# Designing a minibinder against a DUF2577 family protein

The target is a DUF2577 family protein from Eubacteriales.

Target sequence: MNIEQTQEATSLKQLFQQMVPEAVEVLRGTVISASPLKIQVENDDKLVLTQNIICLPRHLSTYTTTIDIQLGKGTINSVTRSGQGTHPHGNSGEHGGHTAGDGAHDHPDTEGAHVHNVATFNIYGAAMTVYNGLKAGEKVFILSFNHGKKYYILDREA

Starting binder sequence: SRVVLDVVRRFASGLVLRLRLTVDEESGERVARLYDEHGEEIVEMDEDSARGVARVLRRLAARRFN

Computed backbone of the complex, before any changes:
């Protein structure tokens, strides 16, 4: 049974590759199109990278995430819409001093325009779409690896 | 193993790339690895490649256009 020789012949290439670290190159490229993604490698007019050999990191794409926004001091400029219910006025005690049975009444549209000074401004669990995909004409740095068969986009040059 | 080079690049987008060159203390083998923001290995490379990549990562960190 000579299975070990067959496995060594098959695995010698694999073992050699595991023992010798790969040469990796940094290239520059220009985005030709964003969808489908195509990148022209600088100084190699015959090499255009397509999506099937590109590893694109998430930060260079359009993606959706969930965020919490916790801001310190600020102002909120808002407009209250008609039919939002009752609120105290800064005008007179008569409006703010009405009895409980007179708490609801309509206000002009301008009554809803307020500027608010807030100690904090917090939004929790908001869905956010980040539009940070590559655009035609942008320049990027690229890792070339796997003997020139795979490419990782590092970031925009700027 | 022993870490000889450890370069971290933080991009304005919040992406973090880490390049580490290590030396196996027993064999003396020098291997570098580039990691993404999740700590996943992107590529393993030789020392010369790693030093070239480190120069690019430093150049990216130094470029600021407001």

All structures and binding effects described here are computed predictions, not measurements.

## Trial 1

Problem: What does D36M+V56A, in a binder loop and the helix, do to predicted binding?

Solution: It is greatly reduced, and the parent sequence stays. Binder D36 has no stable contact, whereas V56 packs against target V26 and F141. The variant cannot be placed reliably. Alanine may leave that hydrophobic patch underfilled, but the two substitutions are not separated.

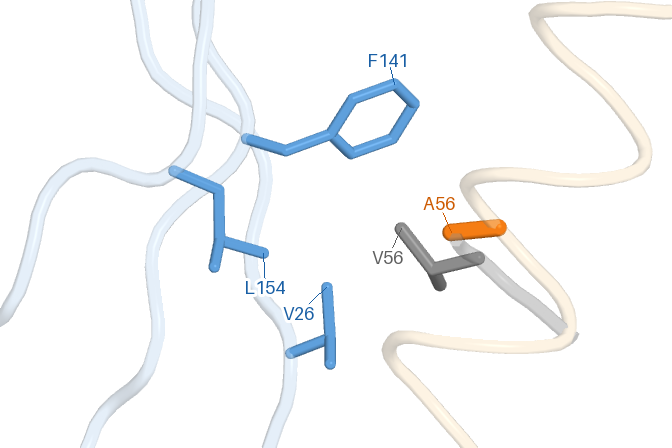
V56A is overlaid on the parent pose near target V26, F141 and L154, with the old side chain gray, the new orange and target residues blue. These views use one predicted model apiece and draw its polar contacts as dashes; the description keeps to bonds found in a majority of the models.

## Trial 2

Problem: How does the helix substitution R59Y fare?

Solution: It outperforms the parent sequence in silico and replaces it. Arginine lies against target F141 but also near the positive charge of target R28. Tyrosine keeps the F141 contact, and the gain probably comes from removing repulsion while offering an aromatic surface.

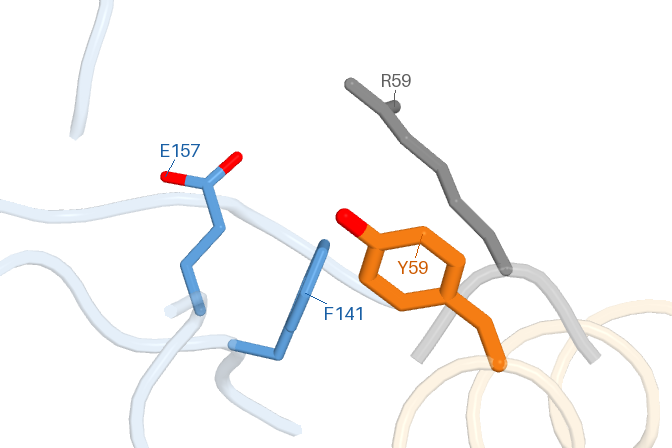
R59Y is shown with target F141 and E157.

## Trial 3

Problem: What follows from V56T in the helix?

Solution: Predicted binding is reduced, so valine stays. No dependable binding pose emerges. Threonine is about valine's size but swaps a methyl for a hydroxyl, which suggests that target V26 and F141 prefer a fully nonpolar partner.

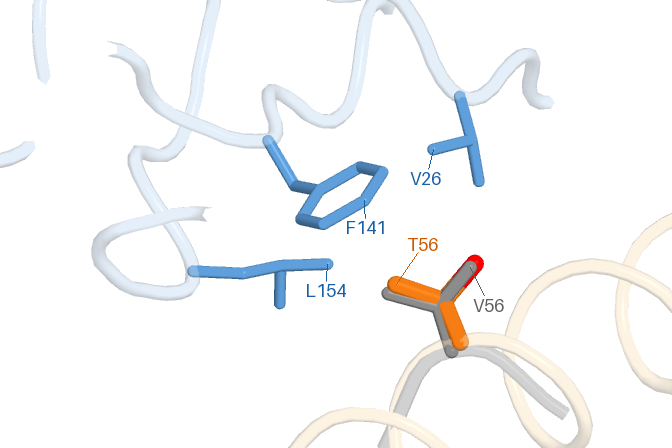
V56T is shown with target V26, F141 and L154.

## Trial 4

Problem: How does V43I+R63Q, in strand 4 and the loop after the helix, compare?

Solution: Predicted binding is greatly improved, and both substitutions enter the parent sequence. Binder V43 contacts only target F145, while the larger isoleucine also reaches L143 and Y152. Binder R63 only grazes target E157 and A158, whereas glutamine packs against A158 and hydrogen-bonds to its backbone.

Binder V56 and L57 also gain contact with target L154, and binder S13 with target R58. Fuller hydrophobic packing and the new hydrogen bond may both contribute.

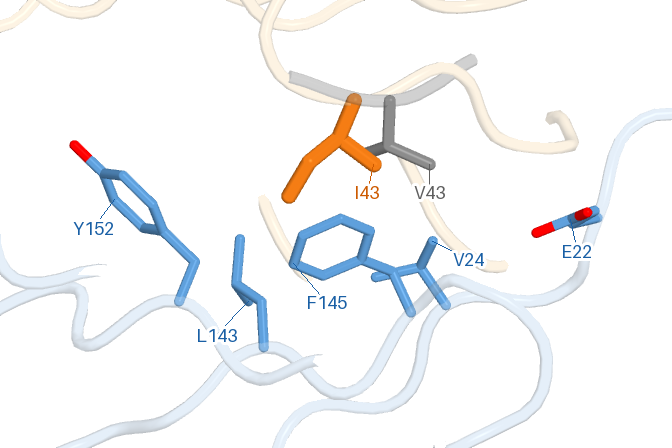
V43I is shown with target E22, V24, L143, F145 and Y152.

## Trial 5

Problem: What is the effect of D46I, in the loop before the helix?

Solution: The variant underperforms badly in silico and is dropped. Aspartate rests against target P21 and makes a backbone-to-backbone hydrogen bond with E22. Isoleucine yields no reliable pose, perhaps because its branched, nonpolar side chain disfavors the loop shape behind that bond.

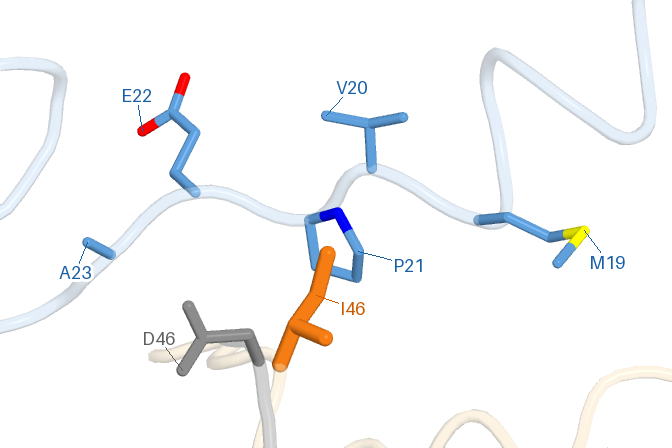
D46I is overlaid on the parent pose near target M19, V20, P21, E22 and A23.

## Trial 6

Problem: What does F11L do in strand 1?

Solution: Predicted binding is improved, and leucine joins the parent sequence. Phenylalanine contacts target H59, whereas leucine lies against target D155. Binder A12 and S13 gain backbone hydrogen bonds to D155, and S13 meets target L60.

Binder R9 loses its salt bridge to D155, and S13 lets go of target R58. The smaller side chain seems to let the neighboring loop settle more favorably.

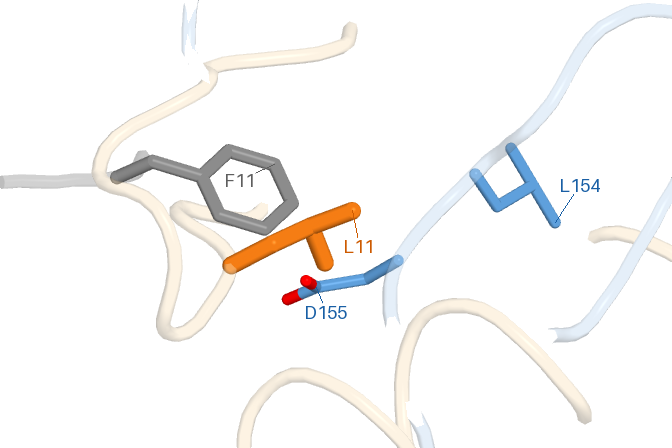
F11L is shown near target L154 and D155, with the old binder overlaid on the new pose.

## Trial 7

Problem: How does the loop substitution D46V fare?

Solution: Predicted binding is sharply reduced, so aspartate remains. The contacts with target P21 and E22 give way to an uncertain pose. Like isoleucine, valine is nonpolar and branches next to the backbone, and either property may be unwelcome here.

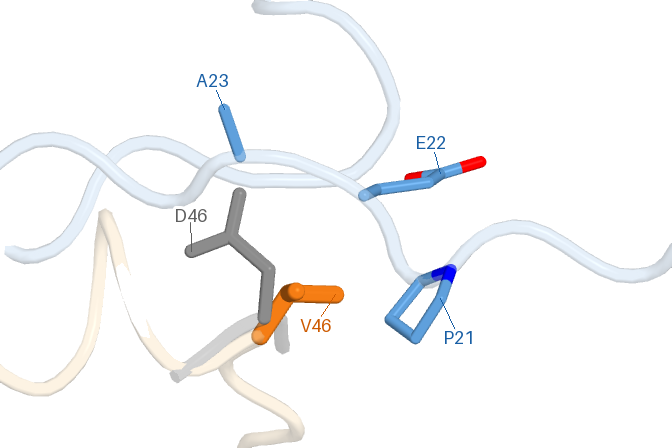
D46V is overlaid on the parent pose near target P21, E22 and A23.

## Trial 8

Problem: What happens with L15K in strand 2?

Solution: It underperforms in silico and is not kept. Leucine covers target P57 and H59, but lysine retains only H59. Binder S13 gains a hydrogen bond to target D155 yet leaves H59 and L60, and binder A12 loses its bond to D155. A flexible, charged side chain probably suits the nonpolar proline ring less well.

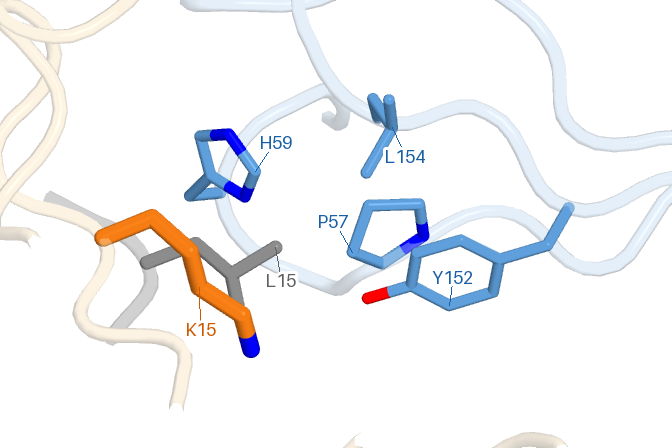
L15K is shown with target P57, H59, Y152 and L154.

## Trial 9

Problem: What comes of I43V+L60Q, in strand 4 and the helix?

Solution: Predicted binding is greatly reduced, and neither substitution is kept. Binder I43 packs against target L143, F145 and Y152, and binder L60 against F141, L154 and D155. The variant has no trustworthy pose. Shrinking one hydrophobic side chain and making another polar could both hurt, and their shares are unknown.

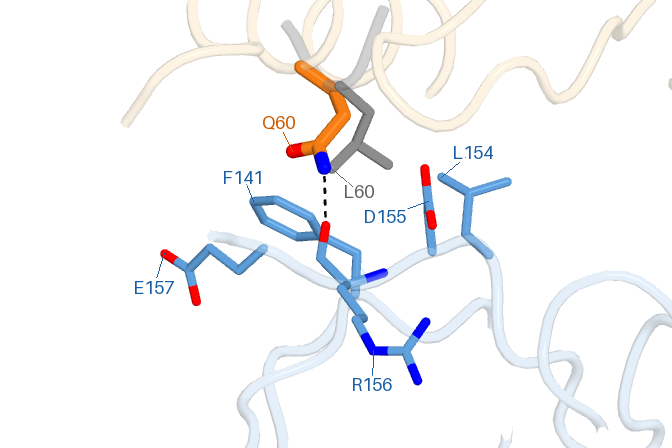
L60Q is shown with target F141, L154, D155, R156 and E157.

## Trial 10

Problem: How does L11A+E29A, in strands 1 and 3, compare?

Solution: The pair underperforms in silico, leaving the parent sequence in place. Binder A11 only brushes target D155, and position 29 loses its faint contact with target M19, V20 and P21. Binder A12 loses its bond to D155, and S13 leaves target H59 and L60.

The R9 salt bridge returns and binder V56 and L57 meet target L154, without making up the difference. Alanine may be too small at position 11, though this is not tested alone.

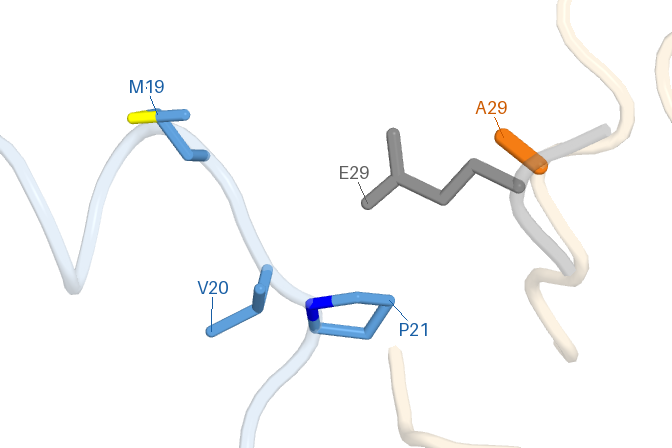
E29A is shown with target M19, V20 and P21.

## Trial 11

Problem: What does the loop substitution E37M do?

Solution: Predicted binding is essentially unchanged, and the parent sequence stays. Glutamate and methionine both merely skim target H59, so charge probably matters little here.

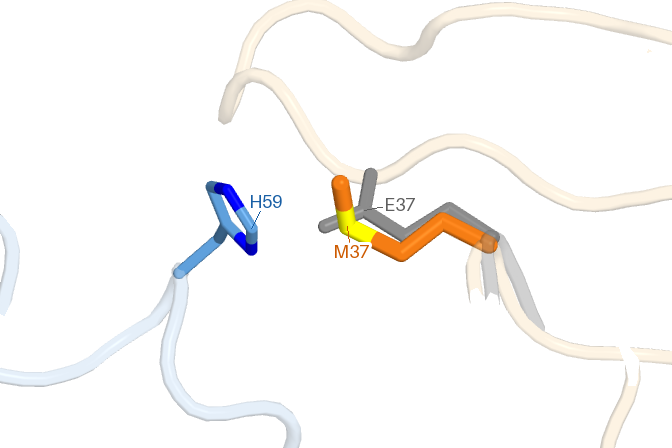
E37M is shown with target H59.

## Trial 12

Problem: How does D46I fare now that the parent sequence carries L11?

Solution: Predicted binding is again greatly reduced, and the variant is discarded. No reliable pose replaces aspartate's contacts with target P21 and E22. The repeat suggests a local problem that F11L cannot offset.

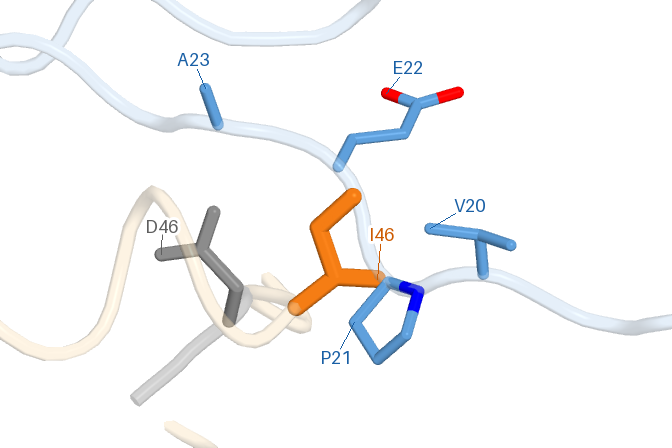
D46I is overlaid on the parent pose near target V20, P21, E22 and A23.

## Trial 13

Problem: What is the effect of G14Q at the start of strand 2?

Solution: It underperforms by a wide margin in silico, so glycine stays. Glycine hardly contacts target H59. Glutamine hydrogen-bonds to target T65, and binder E37 meets target R58. However, binder L11 and A12 lose target D155, and S13 loses H59. The turn may need glycine's backbone freedom to hold these neighbors in place.

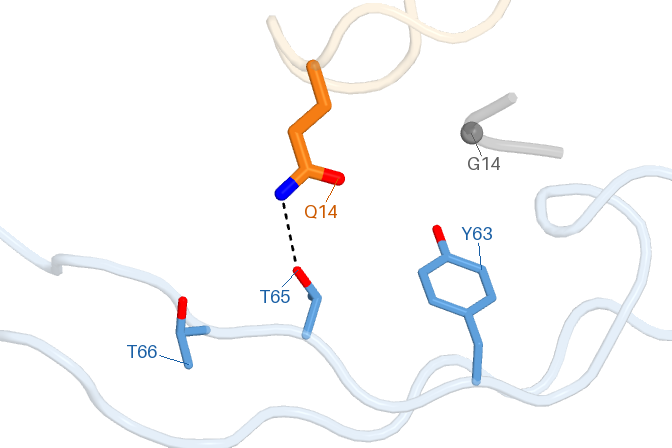
G14Q is shown near target Y63, T65 and T66, with the old binder overlaid on the new pose.

## Trial 14

Problem: What follows from S13Y+E44V, in a loop and strand 4?

Solution: Predicted binding is reduced, and both are dropped. Serine contacts target H59, L60 and D155, while tyrosine lies against M128 and V130 instead. Binder E44 grazes target E22 and V24, whereas valine packs against P21 and makes a backbone hydrogen bond with E22.

Despite other gains, including the R9 salt bridge, binder L11 and A12 lose target D155, and L15 loses target P57. The binder appears to shift unfavorably, but neither substitution can be singled out.

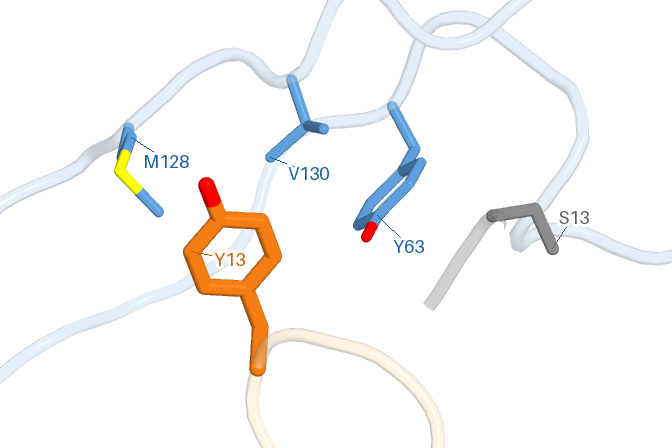
S13Y is shown near target Y63, M128 and V130, with the old binder overlaid on the new pose.

## Trial 15

Problem: How does the loop substitution D46S compare?

Solution: Predicted binding is about the same, and the parent sequence is retained. Serine preserves the target P21 contact and the backbone bond to E22, although binder V31 loses P21 and Q63 stops packing against target A158. Given the isoleucine and valine results, the position seems to need a small polar residue, with charge optional.

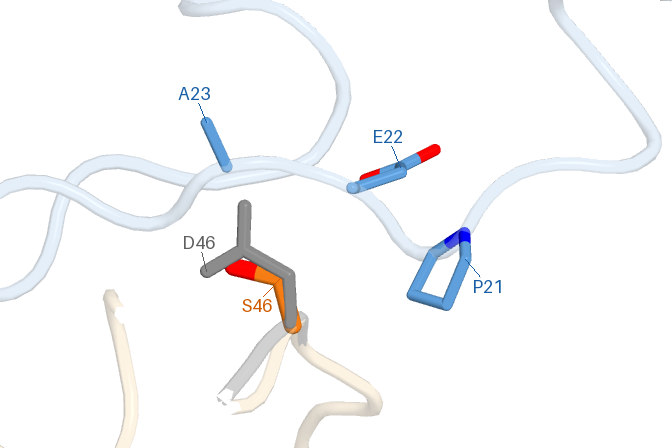
D46S is shown with target P21, E22 and A23.

## Trial 16

Problem: What does D6E+D48A do in strand 1 and the helix?

Solution: Predicted binding is effectively unchanged, and the pair is not adopted. Neither position engages the target consistently, before or after. Binder F65 loses contact with target R156 at no evident cost.

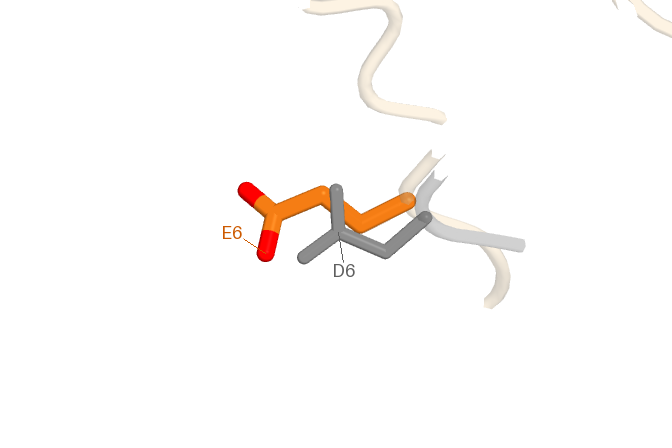
D6E is shown, with no target residue close enough to draw.

## What this target wants from a binder

The best design carries F11L+V43I+R59Y+R63Q and far outperforms the starting binder in silico, with a confidently predicted interface.

Final binder sequence: SRVVLDVVRRLASGLVLRLRLTVDEESGERVARLYDEHGEEIIEMDEDSARGVARVLRYLAAQRFN

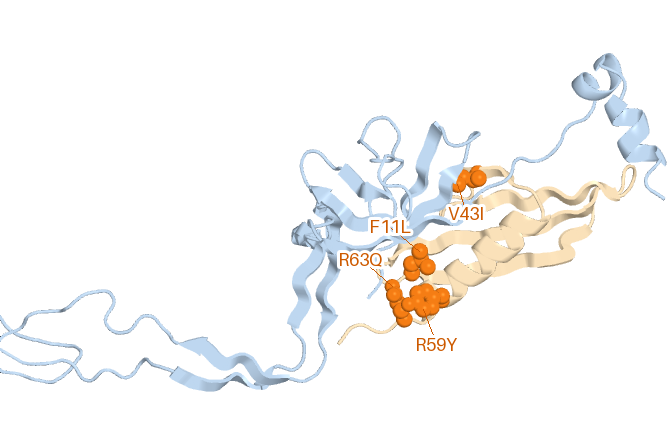
The final complex shows the target in pale blue and the binder in pale orange, with side chains that differ from the start as orange spheres.

The predictions favor nonpolar side chains against the target's strands: binder I43 on L143, F145 and Y152, V56 on V26 and F141, and L60 on F141 and L154. Tyrosine suits binder position 59, covering target F141 and hydrogen-bonding to E157. Binder Q63 bonds to the target's terminal backbone, although its benefit is only seen together with V43I.

At the edges, they favor binder L11 and L15 flanking a compact turn, where A12 and S13 bond to target D155 and G14 is retained. Binder position 46 does best with aspartate or serine, keeping the backbone bond to target E22.

They disfavor branched hydrophobic residues at binder position 46, polarity at 56, lysine at 15, glutamine at 14, and a positive charge near target R28. New contacts appear to be a poor trade when they displace the turn's hold on target D155 and H59.